# Nanobody design against a Phytophthora ABM domain-containing protein

The starting design is a nanobody that lays its CDR3 loop along a strand of an ABM domain-containing protein from Phytophthora.

Starting design: EVQVVESGGGLVQPGGSLRLSCAASGFTFSDRIIKIGWYRQAPGNQHERVAIIGSDGRAYYPDSVKGRFTISRDNAKNTGYLQMNSLKSEDTAVYYCATFIQINPNRFLFYWGQGTQVTVSS

Target: MVYTLVVHLHTKEGKDIEEKVHNKLIEASQTYMKDAEVIGWHVMQDHVDTRKWTIVERYERQSSLEIHQANPYYAEFGVYMGALLDQPLEIYQFNELDTSKPVHVE

Backbone model:
Amino acid sequence: MVYTLVVHLHTKEGKDIEEKVHNKLIEASQTYMKDAEVIGWHVMQDHVDTRKWTIVERYERQSSLEIHQANPYYAEFGVYMGALLDQPLEIYQFNELDTSKPVHVE
Amino acid sequence: EVQVVESGGGLVQPGGSLRLSCAASGFTFSDRIIKIGWYRQAPGNQHERVAIIGSDGRAYYPDSVKGRFTISRDNAKNTGYLQMNSLKSEDTAVYYCATFIQINPNRFLFYWGQGTQVTVSS
């Protein structure tokens, strides 16, 4: 079952900080998409509040998180982002519903 | 607001010992620390996880520090510790604490500390 994380980030004030977060998120997406059990690693900015960011991370299964967290890049990302955010990463975890087959709704 | 602060770094001779602390503050009784991890970065190197301890108290170490480093946690104080013995020059690095905190069944917070310098030099 696909295991999905939704991660919210809030940056410190400053356009230079927002640019660093923007570029680091792109680098992270490009890095993690190379990992075998990563289905998606999507990064986005709130369409109104430029200090709000969201990551949608999609994994083949829950145990794939252990592989993801073992990537040496994981700590590099965490330390880099920790200096730029004014709030902790807020993480929600989901079992992603399989929409590939027909269903009956009563 | 929960904050994570590392302390206990410093200068020590080879063979010496240091004890790092990772204190979470601003904790409410509904917050729960699931994992505490210690990471380090030496100049010119990638970050390395040197210890992790879960809520069950089980600890894991890479071969580079196994037998020399011991992670522990005091859940009542929301504090993690890294006891570093038999220190080598290769252990010189900035050490970071990371904490994974459960707020409710599906909502988590993940904190990184600011880092504390450990220097092992004769």

Numbering is sequential along each chain and follows no antibody scheme. In CDR3, Phe108 and Phe110 form backbone hydrogen bonds with target Ile91 and Leu89 respectively, while Arg107 makes a salt bridge with target Glu90. Framework residues Tyr39, His47, Tyr96 and Trp112 cover a target helix around Ala75 and Val79. All structures and binding changes described here are predictions, not measurements.

## 1. Phe110→Trp

The Phe110→Trp form is predicted to perform worse than the starting design. The indole gains a hydrogen bond to target Tyr74 but shifts its packing from target Leu89 to Ile91, suggesting that the larger ring fits awkwardly. Phe110 stays.

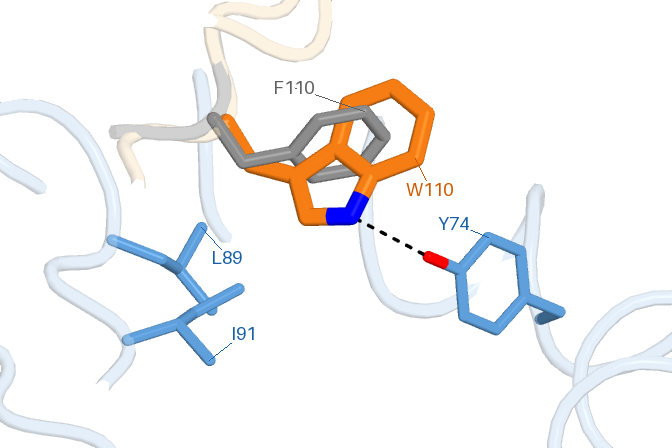
Phe110→Trp beside target Tyr74, Leu89 and Ile91, with the old side chain gray, the new one orange and target residues blue. Only one of the repeated predictions is pictured each time, with dashes for its possible hydrogen bonds; some don't hold up in repeat predictions, and the text doesn't count them.

## 2. Arg107→Ser, Leu109→Phe, Phe110→Trp

For Arg107→Ser, Leu109→Phe and Phe110→Trp together, the computed verdict is strongly unfavorable. No reliable pose emerges. Serine cannot replace arginine's salt bridge to target Glu90, though any of the substitutions could contribute.

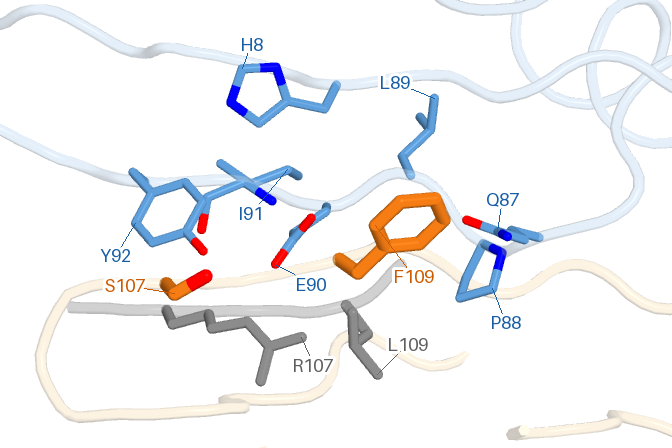
Arg107→Ser and Leu109→Phe, laid onto the earlier pose, near target Pro88, Glu90 and Tyr92.

## 3. Arg107→Val

Prediction places Arg107→Val far below the starting design, with its position on the target uncertain. Arginine lies against target Glu90 and Tyr92, pairing charges with the first and hydrogen bonding to the second. Valine probably lacks both the reach and the charge needed here.

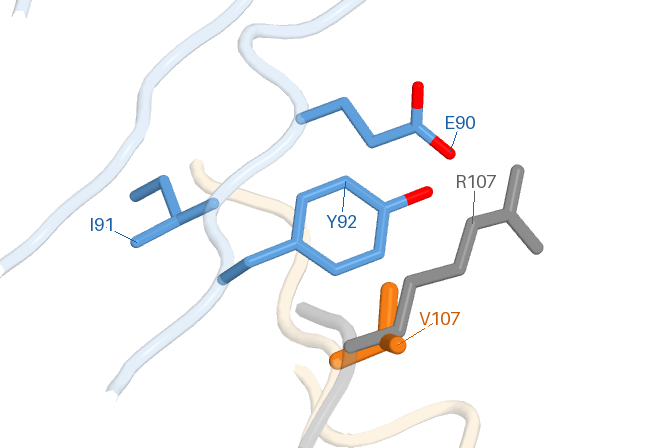
Arg107→Val beside target Glu90, Ile91 and Tyr92.

## 4. Asn106→Gly, Leu109→Arg, Tyr111→Trp

Asn106→Gly, Leu109→Arg and Tyr111→Trp are evaluated together, and the predicted effect is strongly unfavorable. Leu109 and Tyr111 originally rest on target Pro88. Added charge and bulk may disturb that nonpolar contact, but the new complex is too uncertain to tell.

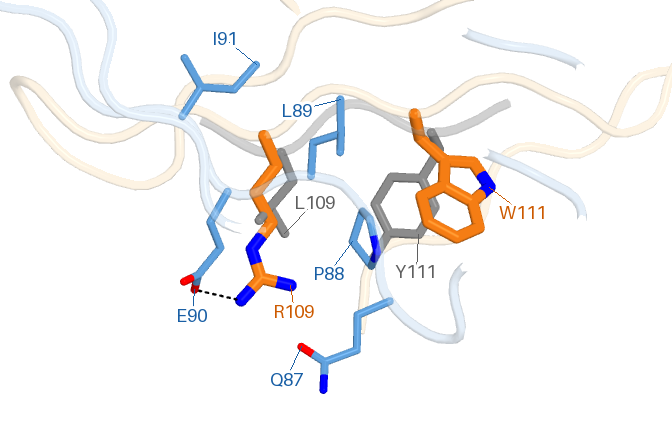
Leu109→Arg and Tyr111→Trp near target Pro88 and Glu90.

## 5. Asn106→Met

According to the model, Asn106→Met likely diminishes binding. Both side chains only graze the target strand. Elsewhere, binder Lys35 gains a salt bridge to target Glu66, while binder Arg107 loses its hydrogen bond to target Tyr92, so the cost may be indirect.

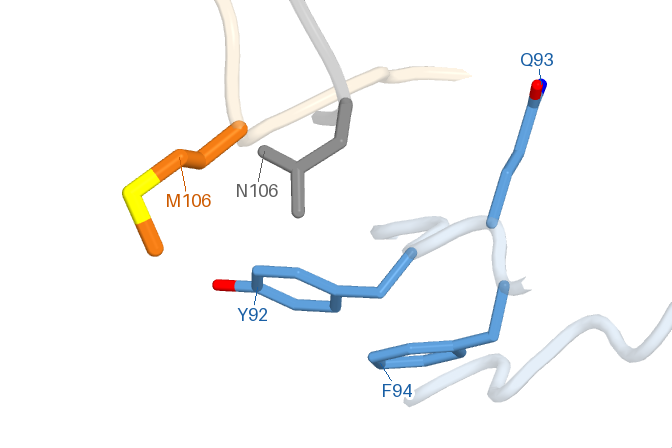
Asn106→Met beside target Tyr92, Gln93 and Phe94.

## 6. Arg107→Lys, Leu109→Gly, Phe110→His

The form carrying Arg107→Lys, Leu109→Gly and Phe110→His is expected to perform far worse than the starting design, and cannot be placed reliably. Glycine removes the side chain that touches target Pro88 and Glu90. Keeping a positive charge at 107 is not enough in this combination.

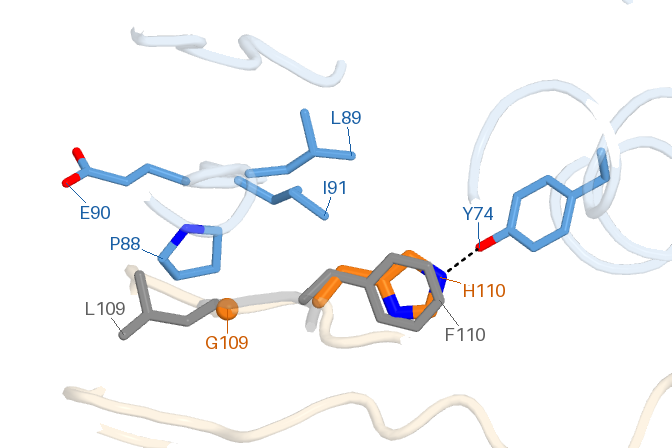
Phe110→His and Leu109→Gly near target Tyr74, Pro88 and Glu90.

## 7. Arg107→Phe, Phe110→Leu, Tyr111→Ile

Looking at Arg107→Phe, Phe110→Leu and Tyr111→Ile, the modelled verdict is strongly unfavorable. The pose is unresolved. Losing arginine's pairing with target Glu90 is a plausible cause, as in design 3, and may mask what the other substitutions do.

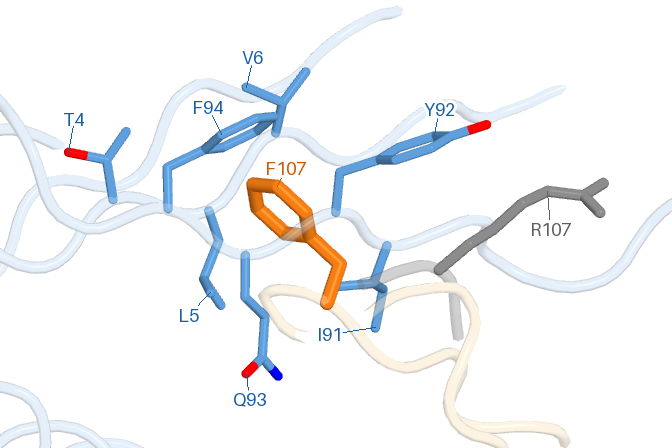
Arg107→Phe, laid onto the earlier pose, near target Ile91, Tyr92 and Gln93.

## 8. Phe110→Tyr

Prediction places Phe110→Tyr far above the starting design. Tyrosine keeps the backbone bond and the packing on target Tyr74 and Leu89, adding a hydrogen bond to Tyr74 and contact with target Ile91. Tryptophan makes similar additions but gives up Leu89 packing, so tyrosine's size probably fits better. This becomes the best design so far.

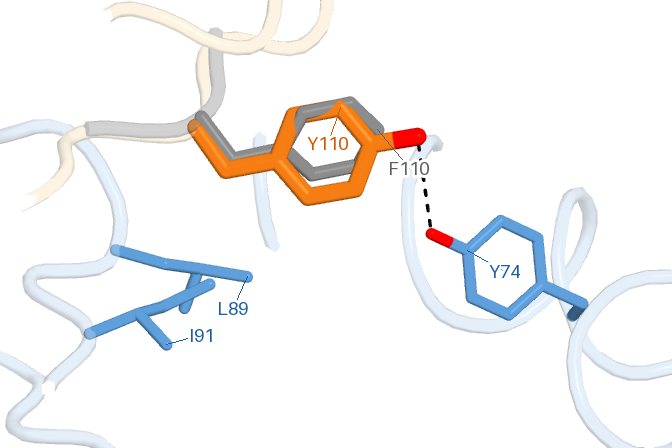
Phe110→Tyr beside target Tyr74, Leu89 and Ile91.

## 9. Leu109→Met, Tyr110→Glu, Tyr111→Ile

When Leu109→Met, Tyr110→Glu and Tyr111→Ile are evaluated, the predicted effect is about neutral. Glu110 keeps tyrosine's hydrogen bonds but loses its packing. Met109 and Ile111 still touch target Pro88, though Met109 leaves target Glu90 and binder Phe108 stops packing against target Ile91. New contacts from binder Val2 and Phe100, to target Pro88 and Tyr74 respectively, may compensate. Design 8 is retained.

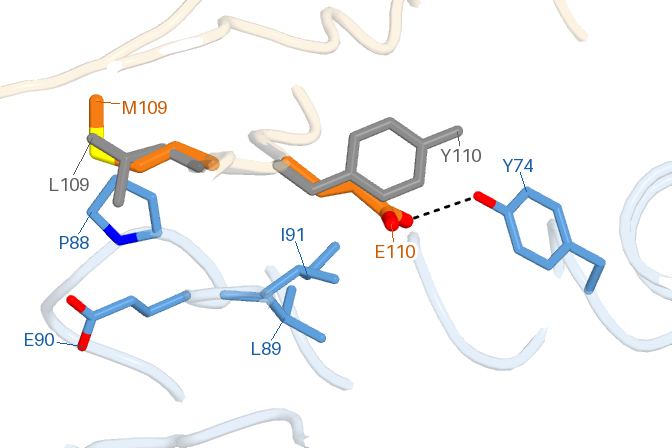
Tyr110→Glu and Leu109→Met near target Tyr74, Pro88 and Glu90.

## 10. Lys35→Glu, Phe100→Leu, Tyr110→Leu

The model suggests that Lys35→Glu, Phe100→Leu and Tyr110→Leu together enhance binding over design 8. Leu110 keeps the backbone bond and nestles against target Leu89 and Ile91, a good nonpolar match, but loses contact with target Tyr74. Position 35, in CDR1, gives up a hydrogen bond to target Gln69, and position 100 remains peripheral. These contacts do not explain the gain, and no single substitution can be credited. All three are carried forward.

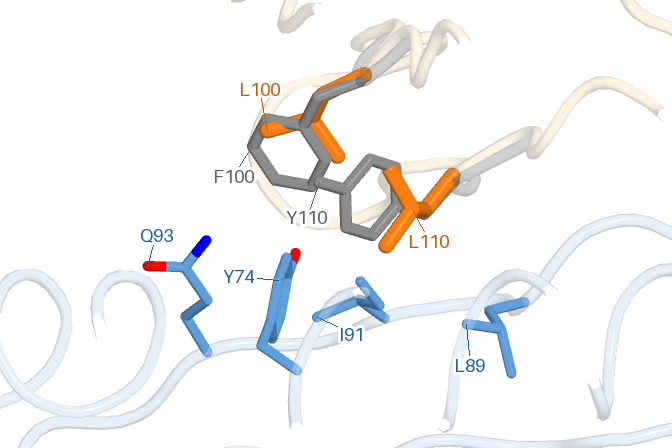
Tyr110→Leu and Phe100→Leu near target Tyr74, Leu89 and Ile91.

## 11. Leu110→Thr

The Leu110→Thr form is predicted to perform far worse than the best design so far. The backbone bond survives, but packing against target Leu89 and Ile91 disappears. Threonine is probably too short to cover this patch.

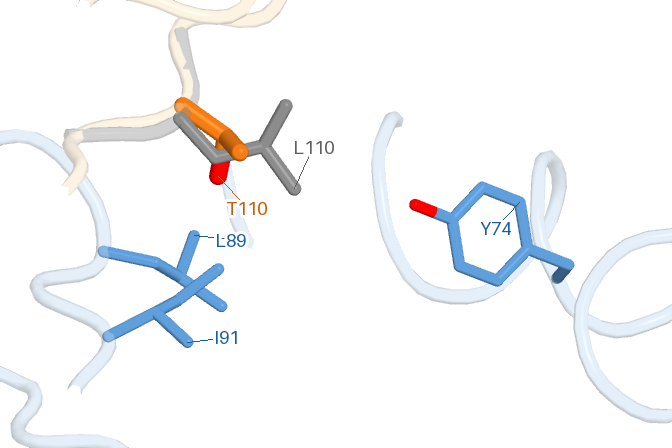
Leu110→Thr beside target Tyr74, Leu89 and Ile91.

## 12. Ile52→Asp, Phe108→His, Leu109→Thr

For Ile52→Asp, Phe108→His and Leu109→Thr, the computed verdict is strongly unfavorable. His108 keeps its backbone bond but no longer rests on target Gln93, and Thr109 reaches target Pro88 but not Glu90. Thinner packing may be responsible. Position 52 has no lasting target contact in either form, though a charge there could disturb the nanobody itself.

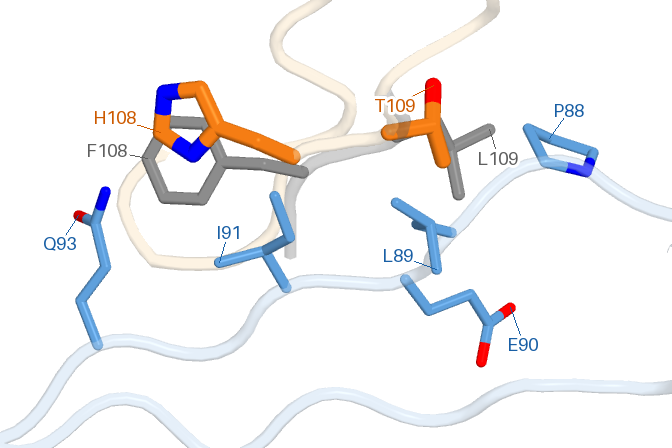
Phe108→His and Leu109→Thr near target Pro88, Glu90 and Gln93.

## 13. Asp31→Ser, Glu35→Lys, Leu110→Gln

Prediction places Asp31→Ser, Glu35→Lys and Leu110→Gln roughly level with the best design so far. Gln110 holds on to target Leu89 but loses Ile91, perhaps offset by Lys35 regaining its hydrogen bond to target Gln69. Position 31 makes no steady contact either way. Design 10 is retained.

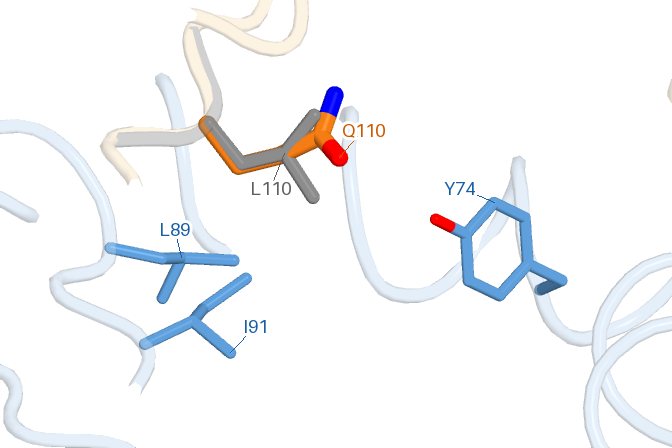
Leu110→Gln beside target Tyr74, Leu89 and Ile91.

## 14. Glu35→Leu, Phe108→Gln, Leu110→Trp

Glu35→Leu, Phe108→Gln and Leu110→Trp are evaluated together, and the predicted effect is strongly unfavorable. They replace side chains that cover target Gln93, Leu89 and Ile91, and no dependable pose results. Tryptophan's bulk may contribute, as suggested by design 1.

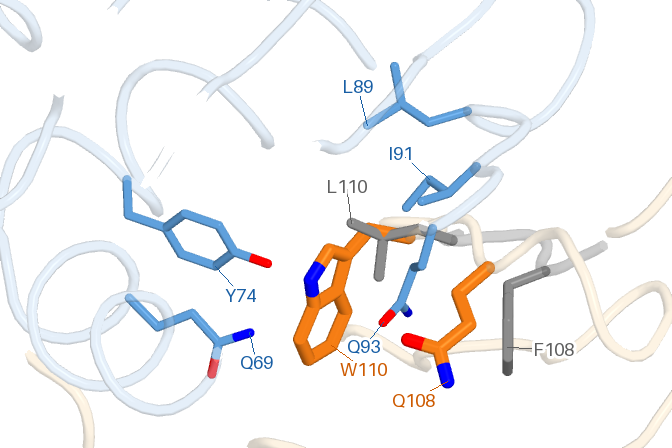
Leu110→Trp and Phe108→Gln, laid onto the earlier pose, near target Leu89, Ile91 and Gln93.

## 15. Glu35→Gln, Arg107→Phe, Tyr111→Phe

From what the model says, Glu35→Gln, Arg107→Phe and Tyr111→Phe likely diminish binding greatly. The new contacts are uncertain, but phenylalanine cannot form the salt bridge to target Glu90, and the outcome matches the other designs lacking Arg107.

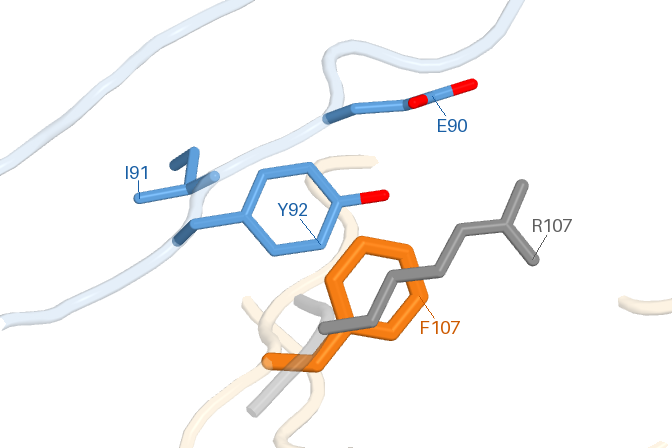
Arg107→Phe beside target Glu90, Ile91 and Tyr92.

## 16. Asn106→Gly, Phe108→Gly, Leu110→Ile

The form with Asn106→Gly, Phe108→Gly and Leu110→Ile is expected to perform worse than the best design so far. Each position still hydrogen bonds to the target backbone. However, Gly108 loses packing on target Gln93, and Ile110 packs against target Ile91 but no longer Leu89, suggesting that backbone pairing needs side-chain support.

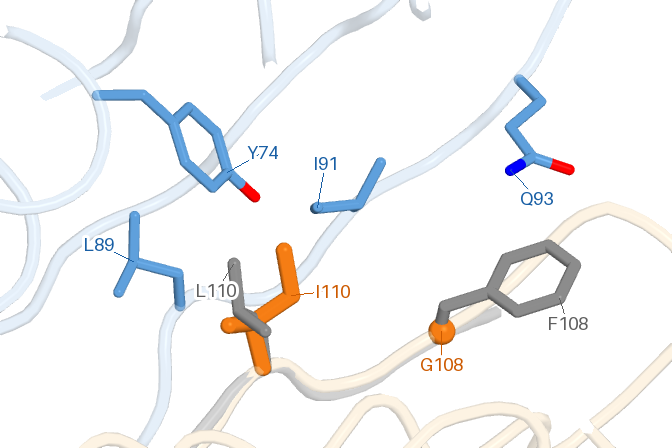
Leu110→Ile and Phe108→Gly near target Leu89, Ile91 and Gln93.

## The best design overall

Design 10 is the best overall and is predicted to bind far better than the starting design. It differs from the start by Lys35→Glu, Phe100→Leu and Phe110→Leu.

Final design: EVQVVESGGGLVQPGGSLRLSCAASGFTFSDRIIEIGWYRQAPGNQHERVAIIGSDGRAYYPDSVKGRFTISRDNAKNTGYLQMNSLKSEDTAVYYCATLIQINPNRFLLYWGQGTQVTVSS

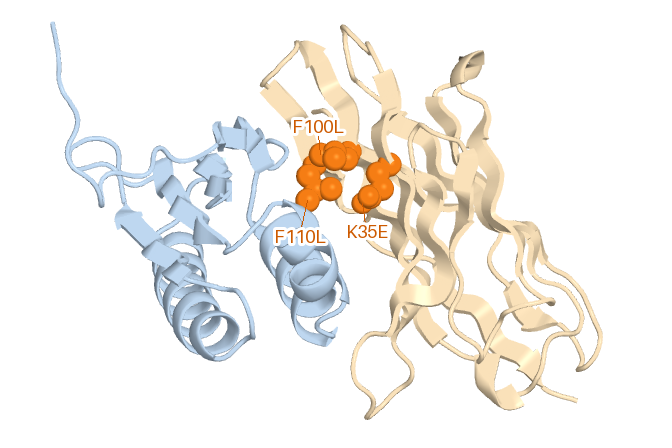
The final complex, with the target pale blue, the binder pale orange and the side chains that differ from the start as orange spheres.

## What this target wants from a binder

The predictions favor a CDR3 that pairs with the target strand through the backbone of positions 108 and 110. Alongside it, aromatic framework residues Tyr39, His47, Tyr96 and Trp112 cover the target helix, although no substitution tests them.

At binder position 107 they favor arginine, long and positive, facing target Glu90 and Tyr92. Every design replacing it fares far worse, though only valine is tested alone. Phe108, Leu109 and Tyr111 supply sizeable, largely nonpolar surfaces against target Gln93, Glu90 and Pro88, but the evidence for each comes from combined substitutions.

Binder position 110 appears to depend on fit more than on one chemistry. Tyrosine gives a large predicted gain over phenylalanine, leucine serves in the best combination, and both pack against target Leu89 and Ile91. Glutamate and glutamine are tolerated alongside other changes. The predictions argue against short threonine or bulky tryptophan at 110, against trimming the side chains at 108 and 109, and against giving up Arg107.